# Tuning a helical minibinder against chloramphenicol acetyltransferase

The starting design is an 80-residue, four-helix minibinder resting against a largely helical surface of chloramphenicol acetyltransferase from Sulfobacillus. All structures and binding outcomes here are computational estimates, and none has been measured.

Target sequence: MQEPDLTLIRHLKNHGKFEEAREQLAQWMEAEADNPYLEFEMGLILDGLESLTDAIDFYNRAMEHDPPNALKRRIFISLANDLRLKGKIYDSRQWLEQARKEFPHDMAIDLFYALSLWKDDDRGSAFRLVWTMILNEPTFKDLDPYRTTLRHYSRHFNDRP

Starting binder: SESEAEERAIEALGSAVFRGDDSREAWAEALAVFGLQILRDEEGRREFVAFLMDVYGLSEEEAEETADRMVEALERIRRR

This is the structural model for those sequences.
Amino acid sequence: MQEPDLTLIRHLKNHGKFEEAREQLAQWMEAEADNPYLEFEMGLILDGLESLTDAIDFYNRAMEHDPPNALKRRIFISLANDLRLKGKIYDSRQWLEQARKEFPHDMAIDLFYALSLWKDDDRGSAFRLVWTMILNEPTFKDLDPYRTTLRHYSRHFNDRP
Amino acid sequence: SESEAEERAIEALGSAVFRGDDSREAWAEALAVFGLQILRDEEGRREFVAFLMDVYGLSEEEAEETADRMVEALERIRRR
């Protein structure tokens, strides 16, 4: 599936014209059914309109229509976020578990997963995940002195998370 | 009763998804804010200190000092 030119839709969305963007995109979707790029973009528009149930439906449709990996990653994140916003923490976590299998060590996915663990009262697992990400983030140079010490201890205790 | 830092992390993650801003800088900022949320929450800090003692063999004093220094470092990262 070729990625469509969404410039007009995104321009309307970025200027707060969500209903106009929705109407225009709906016309394109009538002409090109089952395009996951269009379905995902409709989900984003519906998020802007605060129509979370409808947005989730379009994210599920996009997922079912064989999205390329880069798009699939975005669908996982948006779907999990909307489910969390609706209070469906367990459902959101299940989607994130699948996303982590397909996109291991992805910072965005792992951040949402840690948030789901926190909301589900598994704060210990959330803390360990966030801590591991922080220690492995090379752009956090202020942590360099602590990385040397903590890596030394990890080698000696051999219980690294 | 979520903290201000947790709210900011949630907003950064949601905003990146909505706008399609998938930059490393946006996610790194969210990571730093989330780390601060953990360390400023009393239960989160207590669990982090216990984690350092259990997994890395630090004394309680060493783990508490490490947590304090991590807060300082993450605050500097957040503010850039």
């Amino acid at each position: 599936m070729q990625e469509p030119d969404l410039t007009l839709i995104r321009h309307l969305k970025n200027h707060g014209k969500f209903e106009e963007a929705r109407e225009q995109l709906a016309q394109w979707m009538e002409a090109e059914a089952d395009n996951p790029y269009l379905e995902f973009e409709m989900g984003l528009i519906l998020d802007g309109l605060e129509s979370l149930t409808d947005a989730i439906d379009f994210y599920n449709r996009a997922m079912e229509h064989d999205p390329p990996n880069a798009l699939k990653r975005r669908i996982f994140i948006s779907l999990a976020n909307d489910l969390r916003l609706k209070g469906k923490i367990y459902d959101s976590r299940q989607w994130l578990e699948q996303a982590r299998k397909e996109f291991p060590h992805d910072m965005a996915i792992d951040l949402f997963y840690a948030l789901s663990l926190w909301k589900d009262d598994d704060r210990g697992s959330a803390f360990r995940l966030v801590w591991t990400m922080i220690l492995n983030e090379p752009t956090f140079k202020d942590l360099d002195p602590y990385r040397t010490t903590l890596r030394h201890y990890s080698r000696h205790f051999n219980d690294r998370p | 009763s979520e903290s201000e830092a947790e709210e900011r992390a949630i907003e950064a993650l949601g905003s990146a998804v909505f706008r399609g801003d998938d930059s490393r800088e946006a996610w790194a900022e969210a990571l730093a804010v989330f780390g601060l949320q953990i360390l400023r929450d009393e239960e989160g800090r207590r669990e982090f200190v216990a984690f350092l003692m259990d997994v890395y063999g630090l004394s309680e004093e060493e783990a508490e000092e490490t947590a304090d220094r991590m807060v300082e470092a993450l605050e500097r990262i957040r503010r850039r």

The binder's first helix meets target L111, F112 and L115. Its second lays W27, L31, F34 and I38 along a hydrophobic stretch, while the third reaches target W131 and Y153 and the fourth covers target F140 and Y146. Binder R24 and R76 form salt bridges with target E137 and D142, respectively.

Each variant is built on, and compared with, the working design, meaning the best so far. Changes are always in the binder.

## The hydrophobic stretch around target L111

The first variant changes L to F at position 13, V to L at 17, L to M at 31 and I to L at 77. It ranks far lower and is dropped. M31 and L77 keep the old partners, but F13 loses leucine's hold on target L111 and F112, and L17 trades target F112 for A108. Disturbed packing along helix 1 may be responsible.

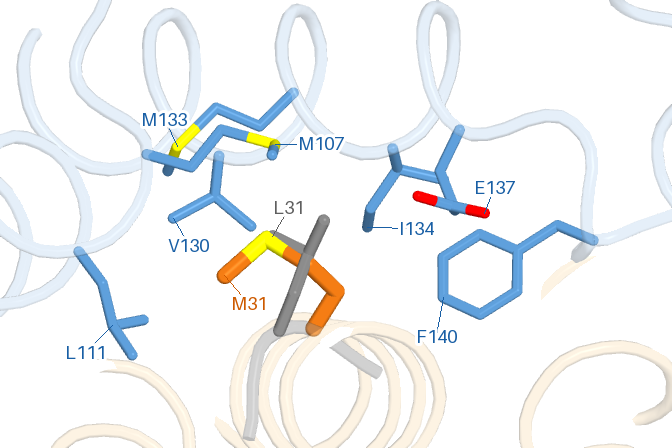
L to M at position 31, with the old side chain gray, the new one orange, and target residues including L111, I134 and F140 blue. Throughout, dashed lines are the polar contacts of just the one model drawn; some don't hold up in repeat predictions, and the text doesn't count them.

With F to I at position 34 and R to N at 76, the modelled interface deteriorates. The phenylalanine ring spans target A114, L115, W118 and V130, whereas isoleucine reaches only L111 and V130. Neutral N76 also gives up the salt bridge to target D142. Either loss could matter, and neither change is kept.

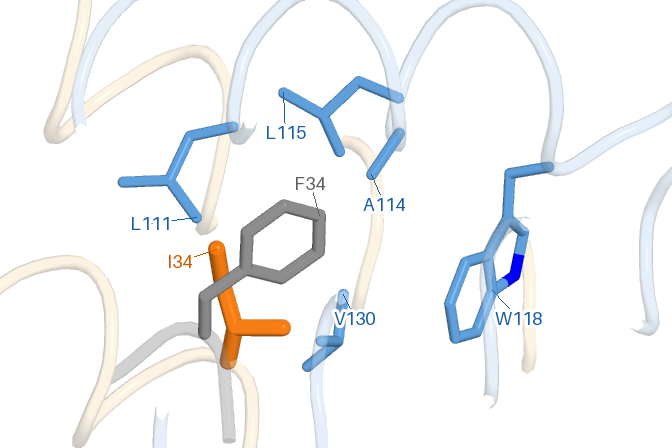
F to I at position 34, beside target L111, L115, W118 and V130.

Next come E to L at position 6, G to A at 14, A to E at 28 and A to V at 30. The variant ranks higher and becomes the working design. A14 and V30 turn glancing contacts into packing against target F112 and L111, respectively, plausibly filling small gaps. E28 stays against target F140, while L6 has no steady partner. The gain cannot be assigned to any one change.

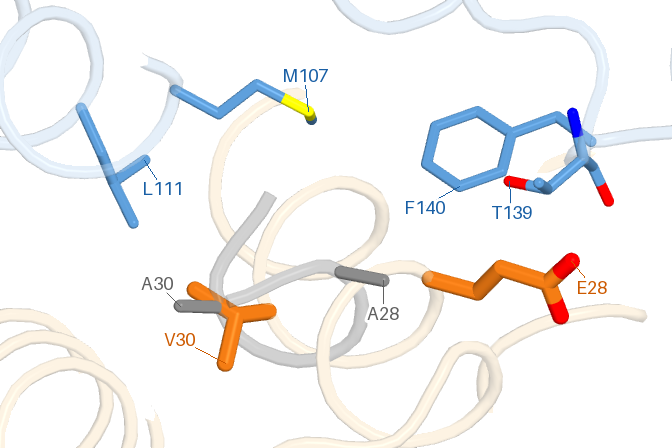
A to E at position 28 and A to V at 30, near target L111, T139 and F140.

Changing W to M at position 27 and R to E at 69 gives a better predicted binder, and both changes carry forward. Flexible methionine keeps tryptophan's contacts with target M107, A108 and L111, while E69 hydrogen-bonds to target Y146, where arginine simply rested. The binder also shifts, bringing L6 onto target L115. The new bond, the new seating or both may help.

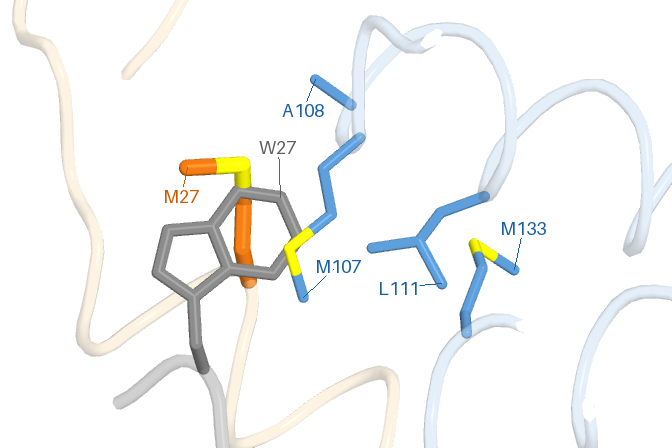
W to M at position 27, against target M107, A108 and L111.

## Polar edges and neighboring packing

For R to Y at position 24 and R to N at 76, the predicted effect is negative. The salt bridge to target E137 becomes a hydrogen bond, and N76 only grazes target D142. Neutral side chains probably complement these acids less well.

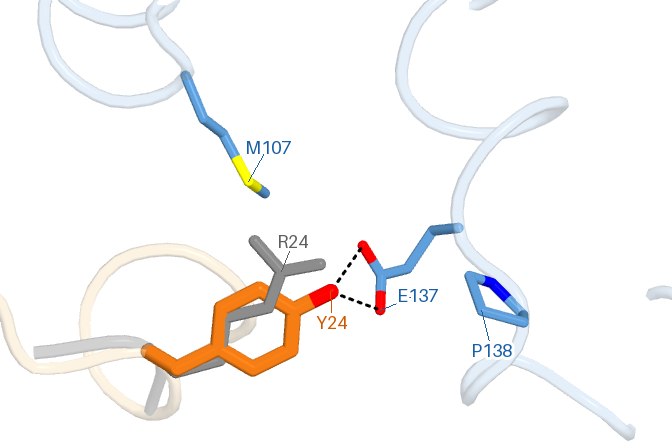
R to Y at position 24, near target M107, E137 and P138.

A variant with E to M at position 47 and F to W at 48 ranks about the same, so the working design stays. Both positions keep their partners, with M47 adding target F127 and W48 adding target L150. The extra hydrophobic contact brings no evident benefit.

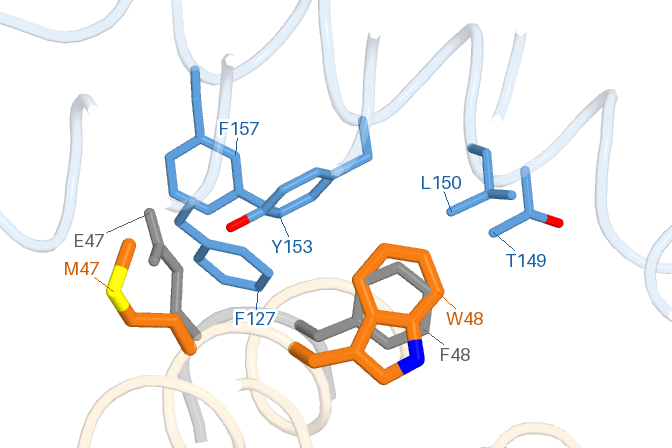
E to M at position 47 and F to W at 48, among target F127, L150, Y153 and F157.

Pairing G to D at position 20 with L to F at 31 makes the modelled interface deteriorate sharply. D20 contacts target R74, but F31 loses leucine's contact with target E137, and binder R24 loses its bridge to that residue. The rigid ring may fit poorly, or the loop may need glycine's flexibility.

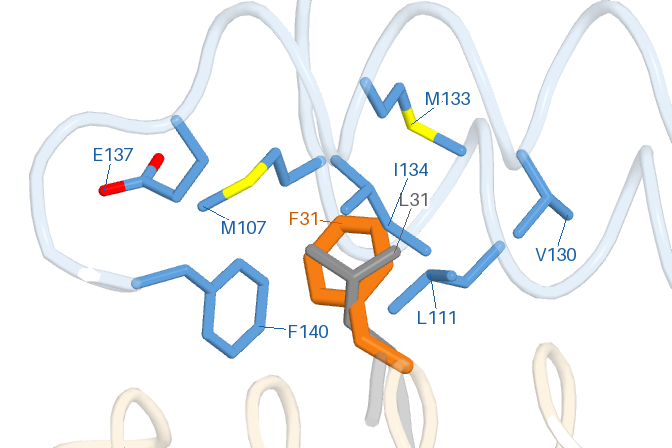
L to F at position 31, amid target L111, I134, E137 and F140.

Another variant combines Q to L at position 37, E to D at 47, A to G at 73 and R to Y at 76. Its rank is essentially unchanged, and it is not adopted. L37 still meets target W118. Positions 73 and 76 let go of target D142, but Y76 finds target P145 and binder D47 forms a salt bridge with target R128, perhaps compensating.

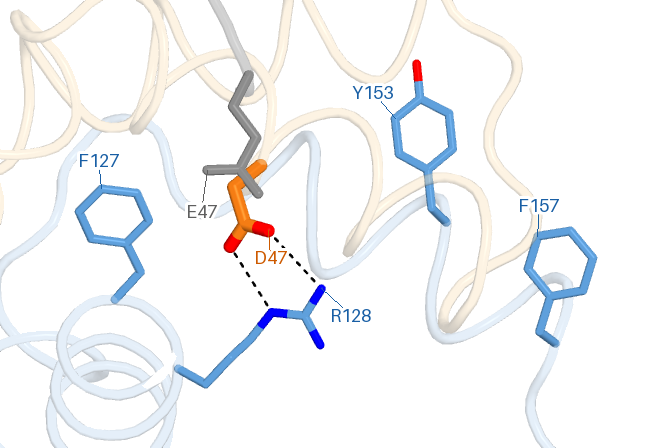
E to D at position 47, near target F127, R128 and F157.

Changing E to I at position 7 and L to M at 52 has a roughly neutral predicted effect, and neither is retained. I7 forfeits salt bridges to target R84 and K119, while M52 gains target L150. Those bridges may be dispensable, or the new packing may offset their loss.

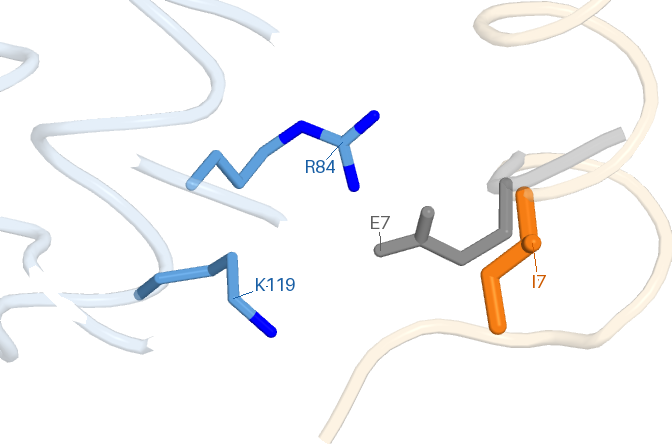
E to I at position 7, beside target R84 and K119.

Together, E to M at position 7, R to F at 24, E to S at 69 and I to V at 77 yield a poorer predicted binder. The changed residues lose their salt bridges and the hydrogen bond to target Y146. Shorter V77 keeps target F140 but no longer reaches D142 or L143. These losses may add up.

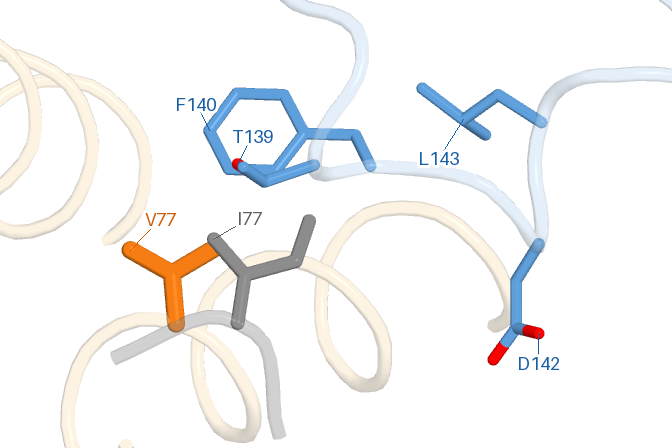
I to V at position 77, near target F140, D142 and L143.

## The surface around target W131 and I134

The next variant carries L to M at position 31, Y to G at 56, L to M at 74 and I to F at 77. It ranks about level with the working design, which stays. M31 preserves leucine's partners, suggesting that a similarly sized, flexible chain fits. G56 abandons target T149 and H152, possibly balanced by M74 gaining target W131 and I134. F77 remains on target F140.

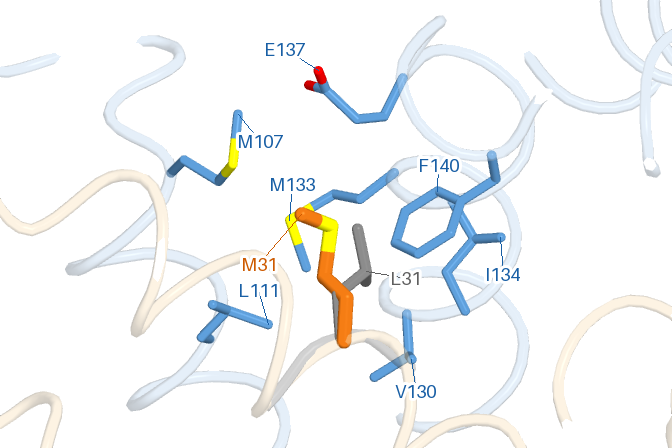
L to M at position 31, among target M107, L111, M133 and F140.

With G to N at position 35 and T to W at 66, the design ranks far worse. N35 hydrogen-bonds to target W131 and contacts V130 and I134, while W66 adds target L150. These gains do not explain the drop. Added bulk may unsettle packing elsewhere, since binder L6 and A14 come away from target L115 and F112.

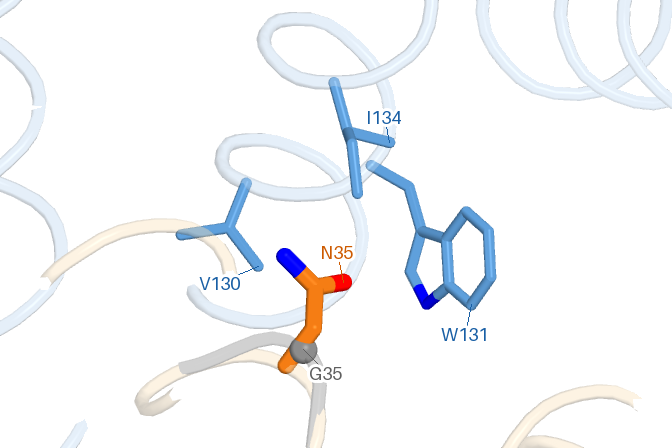
G to N at position 35, beside target V130, W131 and I134.

The predicted effect of I to F at position 10, A to V at 14, L to W at 31 and F to Y at 51 is strongly negative. F10 and V14 gain neighbors, but W31 loses target M107, M133 and E137. Y51 leaves target H152, Y153 and H156 for R128 and W131. The larger side chains may prevent the helices from seating together.

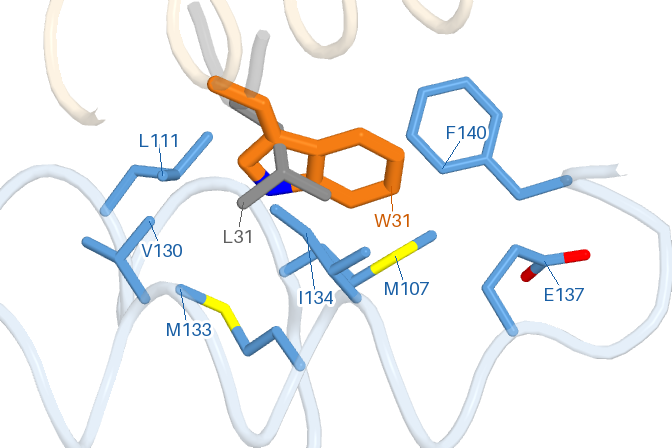
L to W at position 31, amid target M107, L111, I134 and F140.

Combining V to Y at position 17, L to A at 31, F to I at 51 and I to P at 77 produces a much poorer predicted binder. The pose shifts, with Y17 hydrogen-bonding to target R73 and I51 moving to target F127. A31 appears too short to fill leucine's space. Proline, which tends to disrupt helices, loses isoleucine's contacts with target F140, D142 and L143.

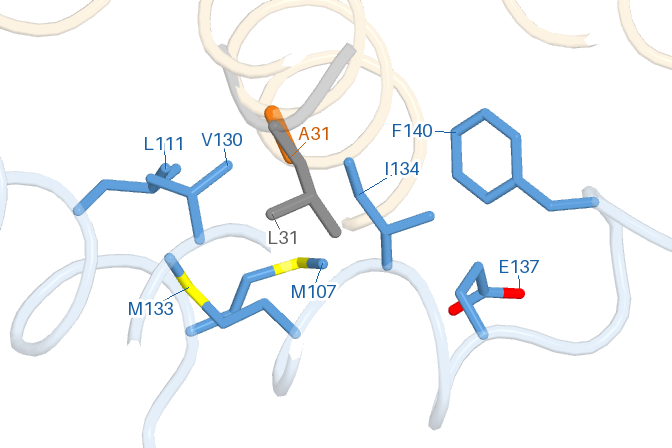
L to A at position 31, near target M107, L111, V130 and I134.

A variant with L to F at position 31 and F to Y at 34 ranks much lower. Of their formerly broad contacts, position 31 retains only target I134 and position 34 only target V130. A ring at 31 or an added hydroxyl at 34 may be hard to accommodate on this hydrophobic surface.

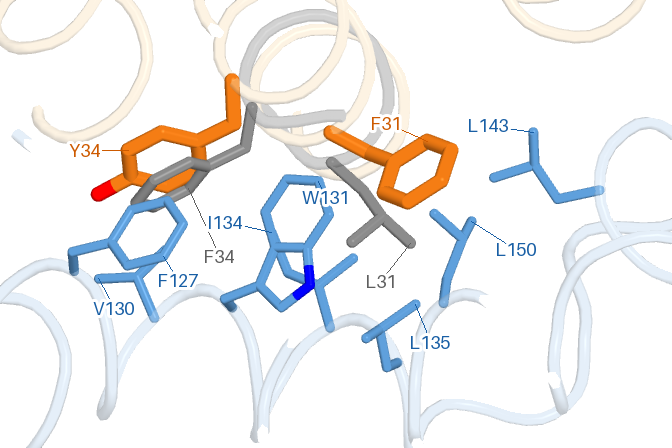
L to F at position 31 and F to Y at 34, with the old binder overlaid on the new pose near target V130, W131 and I134.

## Helix 1 and the contact with target D142

When E to I at position 7, E to K at 11, A to V at 14 and R to K at 76 come together, the design ranks worse. V14 adds target N81, but positions 7 and 11 lose their bridges to target R84, whose charge should disfavor lysine. K76 only brushes target D142, suggesting that arginine's reach helps maintain that contact.

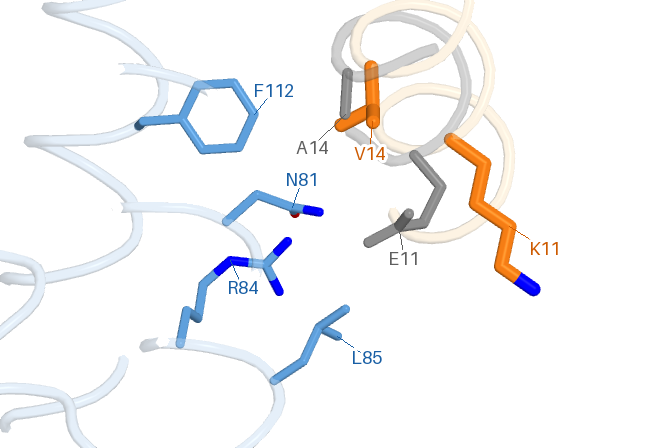
A to V at position 14 and E to K at 11, near target N81, R84 and F112.

With L to W at position 6 and R to H at 76, the modelled interface deteriorates greatly. W6 still meets target L115, but binder F34 loses that contact, perhaps through crowding. Shorter, mostly neutral histidine loses the bridge to target D142.

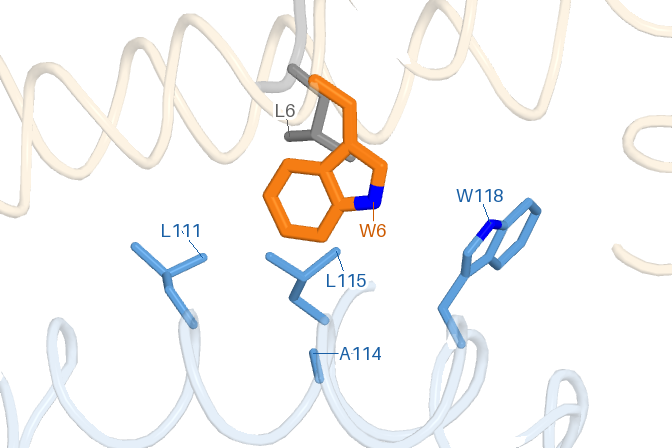
L to W at position 6, beside target L111, L115 and W118.

## What this target wants

The best design overall carries L6, A14, M27, E28, V30 and E69 from the third and fourth variants. It ranks far higher than the start, with a confidently predicted interface.

Final binder: SESEALERAIEALASAVFRGDDSREAMEEVLAVFGLQILRDEEGRREFVAFLMDVYGLSEEEAEETADEMVEALERIRRR

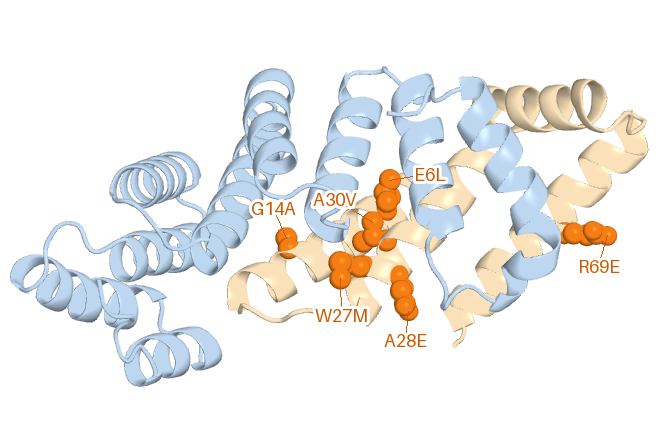
The final complex, with the target pale blue, the binder pale orange and side chains that differ from the start as orange spheres.

The predictions favor closely fitted hydrophobic side chains, though every lesson is inferred from changes made in groups. On binder helix 2, L31 sits among target L111, M133, I134 and F140, and F34 spans target L115, W118 and V130. Methionine at 31 can be tolerated, but every variant with an aromatic residue or alanine there ranks far lower. Binder A14, M27 and V30 supply modestly sized neighbors, F48 and F51 meet target Y153, and I77 covers target F140 and L143.

Around this core, the predictions favor complementary polar groups: arginines at 24 and 76 for target E137 and D142, an acid facing target R84, and E69 for target Y146. Replacing R76 accompanies a lower rank except in one variant, where another salt bridge appears. The predictions also caution against bulk at 13, enlarging 35 and 66 together, and proline in helix 4. Extra contacts alone do not make a better predicted binder.